# Side-chain swaps in a minibinder against a RimJ/RimL family N-acetyltransferase

The target is a RimJ/RimL family protein N-acetyltransferase from Silvimonas.

Target sequence: MHIRRLTPVDAQLYRSLRLAALADSPTSFMPTVQEEIITLTPLELEKRLAPDGHNQVLGAFEDDELVGIIGMVQDHRRKLAHKVLLVGVFVNAQARGKGYATALMNAAINTARAWEGVRQVLLNVRSDNARAKHLYSKLGFKLYGREPDAILVDGTFYDEELMILML

Starting binder: MTEEEKKKELKRLDEILPILRKEILELVEETKKVIKENGKSSKELKKEMIKLINELYEVEKEAMKLQ

Folding the sequences together gives this model.
Amino acid sequence: MHIRRLTPVDAQLYRSLRLAALADSPTSFMPTVQEEIITLTPLELEKRLAPDGHNQVLGAFEDDELVGIIGMVQDHRRKLAHKVLLVGVFVNAQARGKGYATALMNAAINTARAWEGVRQVLLNVRSDNARAKHLYSKLGFKLYGREPDAILVDGTFYDEELMILML
Amino acid sequence: MTEEEKKKELKRLDEILPILRKEILELVEETKKVIKENGKSSKELKKEMIKLINELYEVEKEAMKLQ
Repeated sequence: MHIRRLTPVDAQLYRSLRLAALADSPTSFMPTVQEEIITLTPLELEKRLAPDGHNQVLGAFEDDELVGIIGMVQDHRRKLAHKVLLVGVFVNAQARGKGYATALMNAAINTARAWEGVRQVLLNVRSDNARAKHLYSKLGFKLYGREPDAILVDGTFYDEELMILML
Repeated sequence: MTEEEKKKELKRLDEILPILRKEILELVEETKKVIKENGKSSKELKKEMIKLINELYEVEKEAMKLQ
């Protein structure tokens, strides 16, 4: 199990994993393949994976195969730069149950802890995602809010829960 | 390569992009159908999807180099 920051040389692996996951589990992810295939161009991938941005993507590798990802977004605005938002934990179906999600989360938290001035890590999670909520709670995240009807998927509204880890 | 040749090649690649996107979206719809019928995705459809996504990326990269 090997966790590292992705860079633009990883763009094709990242896009392949990301888009295939959306196609394989269409009810598990907010964006559609149609939305993402247009917006996640090579140029956008370069921006997202740039080494000097306030954004990072960490990848989990099994024998040089990218099997999982997590995004980290630090707000560029000075009044908000003490916060890091975690976005989109995903682990390939073949790699699930092997601790990759926990390893990605821990790597992201440790990365955020090392950033100058960062005091808290935040995430949003759908209220119906019991497994993810259990994992985040075990890592010390605490609920601080709930957005009613945050997401509309196939005609059904879902709430999102807002969780925070103080560093 | 001349500027006229670059423009012609870029136009050719830009005509291919929507075709590849349409093929990928058709596989997405087929995948949804298989999941609904069988409760899980097909390994064959997933492999074909990844192949098309990689081809799309290569065409996009070629087009970006000519701009």

All structures and outcomes here come from computation, and none has been measured experimentally.

## S41H, K46N and I53W

The candidate carrying S41H, K46N and I53W ranks lower than the start, which remains the working design. Originally, the binder's loop residue S41 hydrogen-bonds to target D24, while on helix 2, K46 hydrogen-bonds to target N92 and I53 rests against target L19. The candidate cannot be placed reliably, so the responsible swap is unknown.

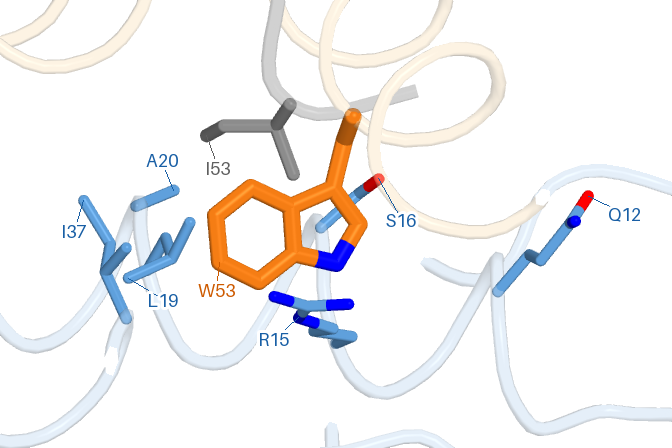
I53W beside target Q12, R15, S16, L19, A20 and I37, with the old side chain gray, the new one orange and the target's residues blue. In every panel, a dashed line is a polar contact in that particular model; the text counts only contacts that most of the models share.

## R21E and E23K

Together, R21E and E23K score below the working design. Both reverse charges on binder helix 1, where R21 leans on target I37 and E23 has no lasting contact. No trustworthy binding mode emerges, perhaps because glutamate lacks arginine's reach.

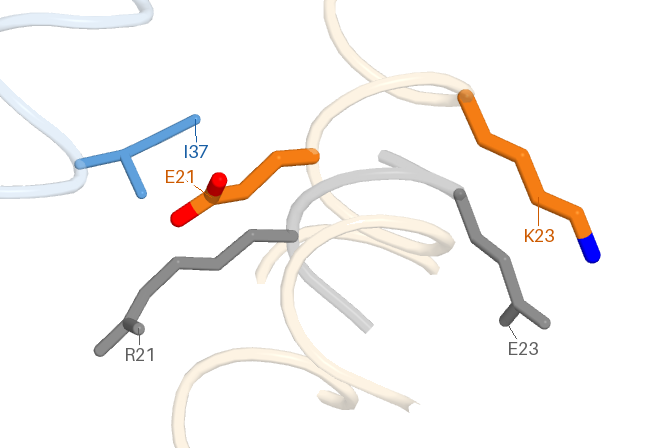
R21E and E23K with target I37.

## Y57H, K61G and M64A

With Y57H, K61G and M64A, the modelled interface deteriorates. All three original helix 2 residues touch target P42, and Y57 also meets target A11, Q12 and L45. The new placement is uncertain, but smaller side chains probably cover this patch poorly, and glycine tends to destabilize helices.

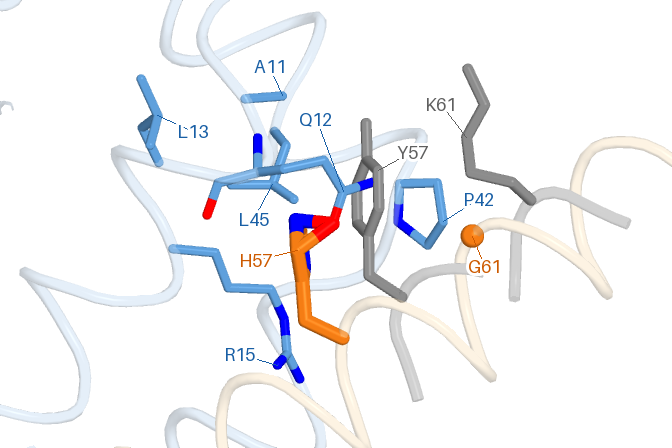
Y57H and K61G near target A11, Q12, P42 and L45.

## T31E and L56M

The pair T31E and L56M is predicted to diminish binding. Beforehand, binder T31 only grazes target A23, while L56 makes a hydrophobic contact with target I37. The resulting complex is too uncertain to explain the loss.

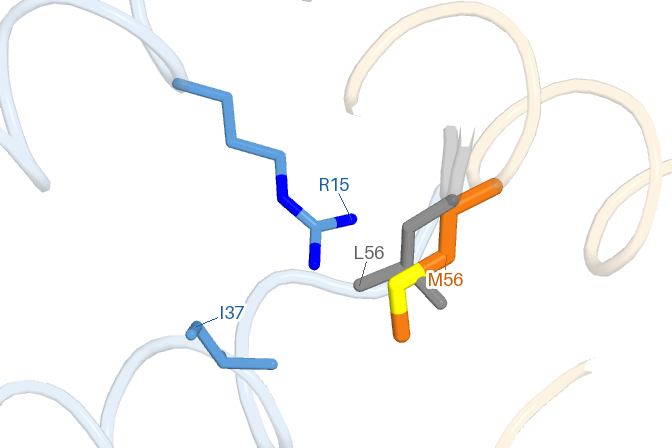
L56M with target R15 and I37.

## R21N and Y57F

Combining R21N with Y57F is expected to reduce affinity. Asparagine shortens the side chain that meets target I37, and phenylalanine removes the hydroxyl from the ring beside target Q12 and P42. Either could matter, as the candidate has no dependable orientation.

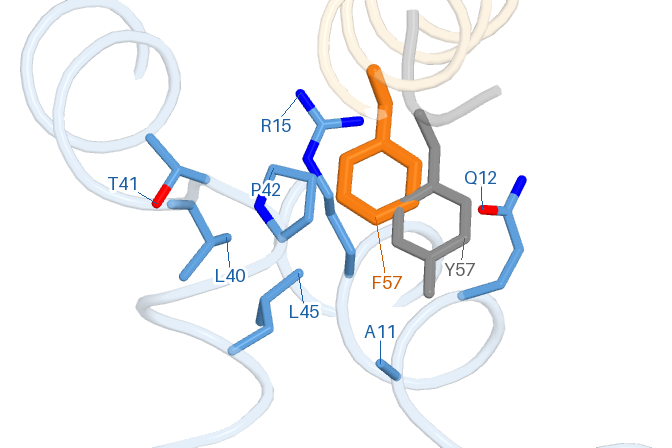
Y57F among target A11, Q12, R15, P42 and L45.

## I35V and E60K

A candidate with I35V and E60K ranks lower. Binder I35 merely brushes target A23 and D24, whereas E60 forms a salt bridge with target R15. Lysine would bring like charges together there, a plausible cause, although the new contacts are unresolved.

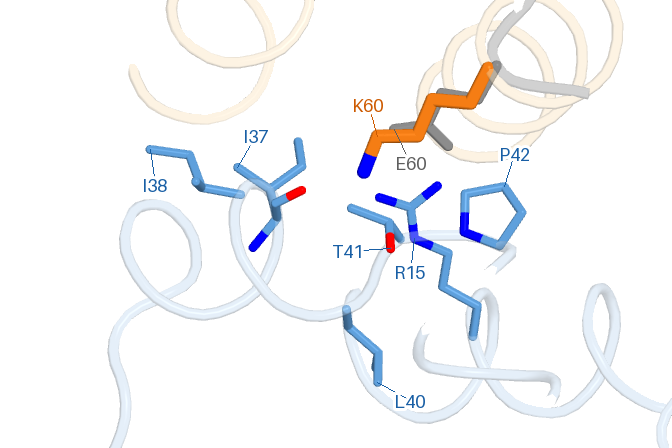
E60K, overlaid on the earlier design's pose, near target R15, I37 and P42.

## R21E, T31P and E58Y

The swaps R21E, T31P and E58Y score below the working design, still the starting sequence. Binder R21 lies against target I37, while T31 and E58 scarcely reach target A23 and Q12, respectively. No reliable complex results; proline may distort helix 1, compounding any cost of losing arginine.

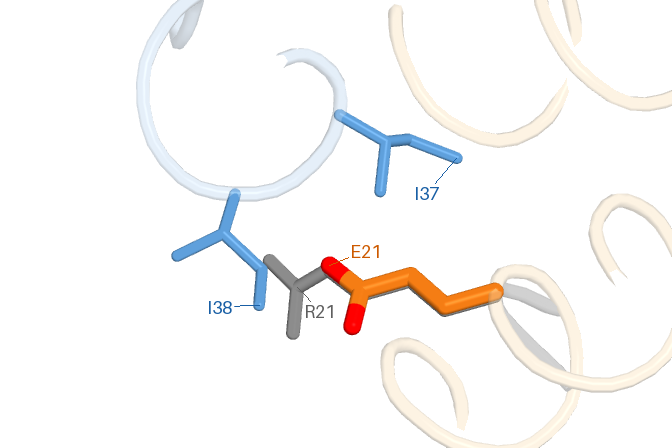
R21E, overlaid on the earlier design's pose, with target I37 and I38.

## M49F and Y57W

With M49F and Y57W, the modelled interface improves, and this candidate becomes the working design. Where binder M49 touches target A23, F49 spreads across target L19, A20, A23 and V33. W57 keeps target A11, Q12 and P42, trades L45 for R15, and adds a hydrogen bond to Q12.

The larger aromatics on helix 2 appear to fill these surfaces better, though their contributions cannot be separated. The gain comes despite binder K46 losing its bond to target N92 and binder N54 its packing against target Q12.

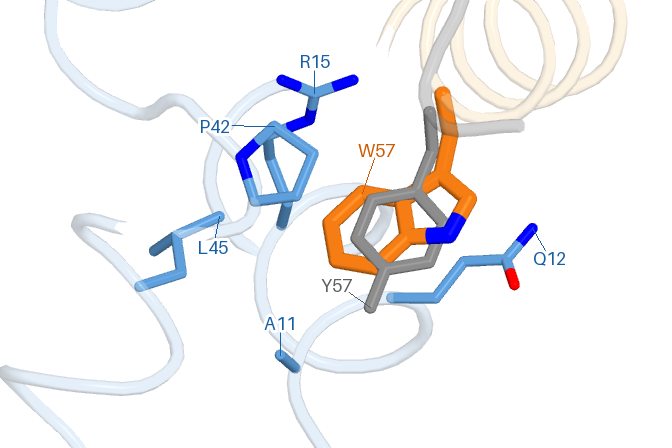
Y57W among target A11, Q12, R15, P42 and L45.

## R21N and I35F

Introducing R21N and I35F is predicted to diminish binding. Their respective contacts with target I37 and D24 fade to glancing ones, and binder L25 leaves target V33. Helix 1 seems to sit less snugly.

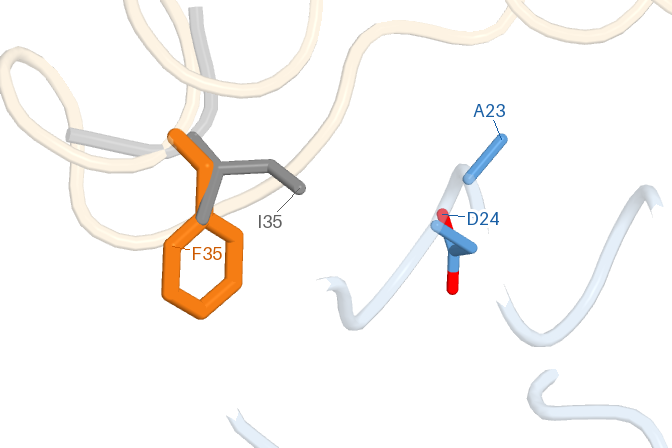
I35F beside target A23 and D24.

## K32R, E44K and M64E

The candidate with K32R, E44K and M64E ranks about level with the working design and is not kept. Binder position 32 exchanges a salt bridge with target D154 for packing against target P26, and position 44 stays disengaged. E64 retains target P42 and L43 and hydrogen-bonds to the latter's backbone, while binder K46 regains target N92. These gains and losses may cancel.

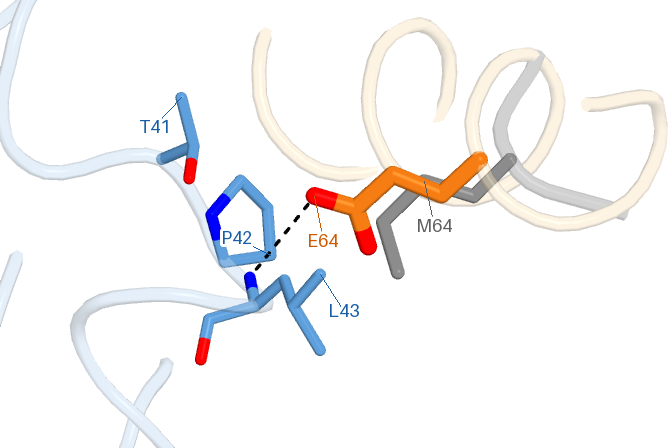
M64E beside target T41, P42 and L43.

## K46M and K61V

K46M with K61V is expected to enhance affinity, and both enter the working design. In the preceding complex, these helix 2 lysines form salt bridges with target D24 and E46, respectively. Now binder M46 lies against target A23 and D24, and V61 preserves contact with target P42.

Elsewhere, binder S41 recovers its bond to target D24, and binder K43 and I50 meet target Q94 and A20. Exposed salt bridges often contribute little, so added packing may more than repay their loss.

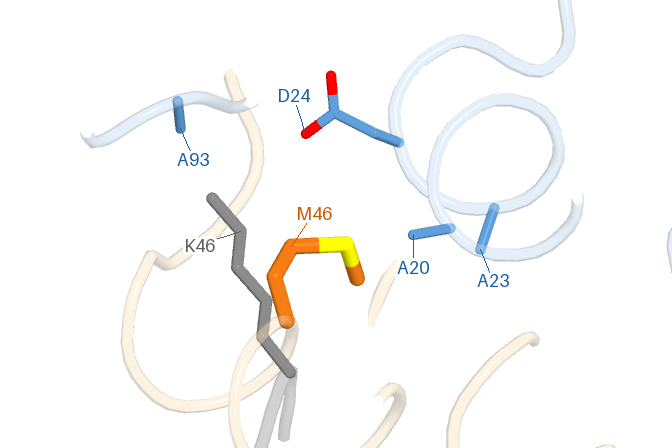
K46M near target A20, A23, D24 and A93.

## I35R and M64E

Adding I35R and M64E leaves predicted binding essentially unchanged, so neither is retained. Binder R35 keeps contact with target P26 and gains hydrogen bonds to the backbone of target A23 and D24; position 64 stays on target P42. The cost of stripping water from arginine, or binder I50's lost contact with target A20, may offset the bonds.

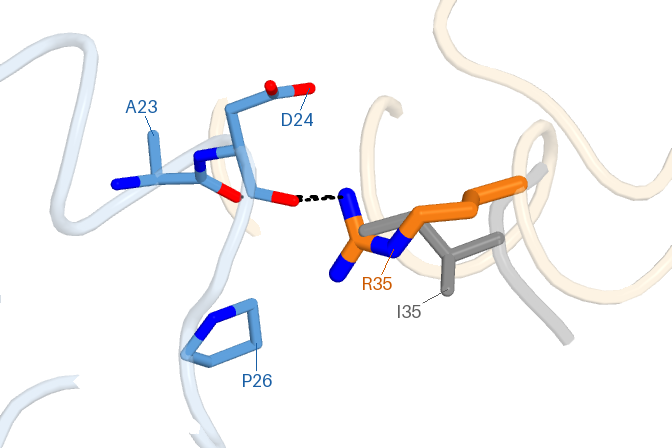
I35R with target A23, D24 and P26.

## T31F, K32N and W57E

The combination of T31F, K32N and W57E scores far below the working design. It adds bulk near target A23, removes the charge paired with target D154, and replaces the ring spanning target A11, Q12, R15, P42 and L45. No credible placement remains. Losing tryptophan is a likely cause, but is not isolated.

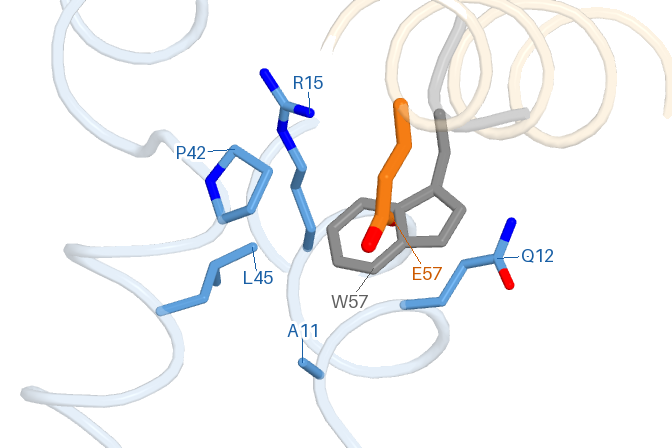
W57E among target A11, Q12, R15, P42 and L45.

## I35Y, W57K and E60D

Under I35Y, W57K and E60D, the modelled interface deteriorates sharply. Tyrosine enlarges the residue touching target P26, lysine replaces a broad ring with a positive charge near target R15, and aspartate shortens that arginine's salt-bridge partner. Each could hurt, but the bound geometry is uncertain.

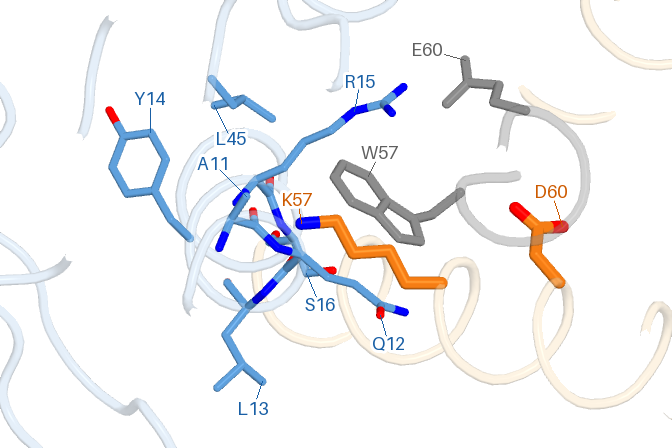
W57K and E60D, overlaid on the earlier design's pose, near target A11, Q12, R15 and L45.

## N54D and W57Y

Pairing N54D with W57Y ranks far lower. Aspartate alters the binder's hydrogen-bond partner for target S16, and tyrosine replaces the indole bonded to target Q12. The candidate cannot be positioned with confidence. Since the starting design accommodates tyrosine, N54D may share the blame.

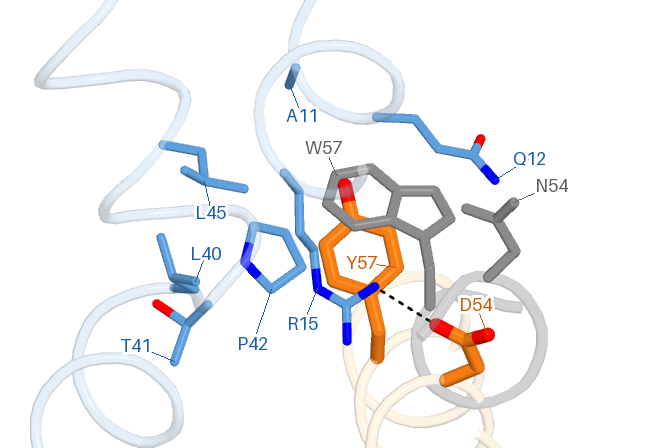
W57Y and N54D near target A11, Q12, R15, P42 and L45.

## T31N, K32R and M64E

Together, T31N, K32R and M64E are predicted to boost binding, and all are kept. Binder N31 turns a marginal contact with target A23 into a backbone hydrogen bond. R32 maintains the salt bridge to target D154 and E64 the contact with target P42, while binder K43 and I50 lose target Q94 and A20. Because K32R and M64E also occur in neutral candidates, N31 is a plausible source of the gain, though it is never tested alone.

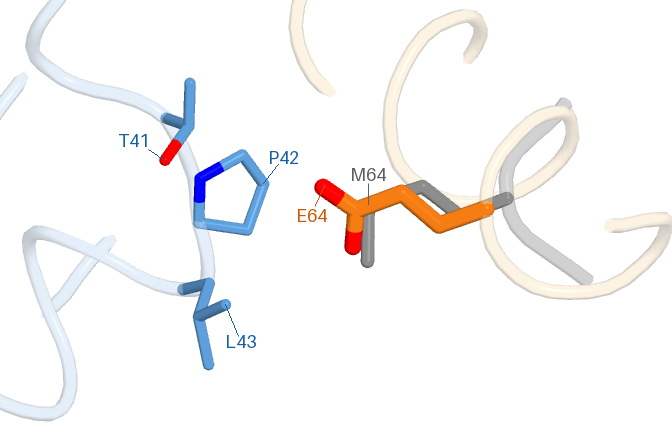
M64E with target T41, P42 and L43.

## The combined swaps

The best design carries T31N, K32R, K46M, M49F, Y57W, K61V and M64E. It ranks far higher than the start, and its interface is confidently predicted.

Final binder: MTEEEKKKELKRLDEILPILRKEILELVEENRKVIKENGKSSKELMKEFIKLINELWEVEVEAEKLQ

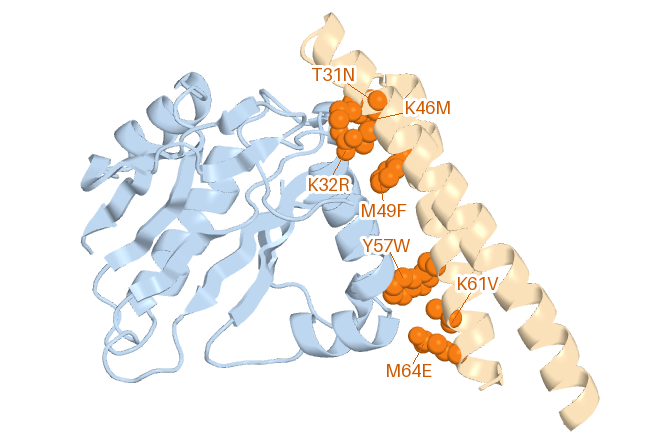
The whole final complex, with the target pale blue, the binder pale orange and side chains differing from the start as orange spheres.

## What the predictions favor

On binder helix 2, the predictions favor aromatic anchors: W57 between target Q12, R15 and P42, and F49 over target L19, A20, A23 and V33. Nonpolar M46, I53, L56 and V61 extend the packing, while acidic E60 complements target R15. Position 64 accepts methionine or glutamate.

On helix 1, they favor long R21 and aliphatic I24, L25 and V28 along target V33 to I37, a hydrogen-bonding side chain at 31, and a positive charge at 32 facing target D154. In the loop, binder S41 supplies a hydrogen bond to target D24.

Candidates that shrink position 57, replace R21, or reverse or shorten E60 all rank lower, although always with other swaps present. The predictions therefore argue against those changes, and against assuming that extra hydrogen bonds alone will improve a design.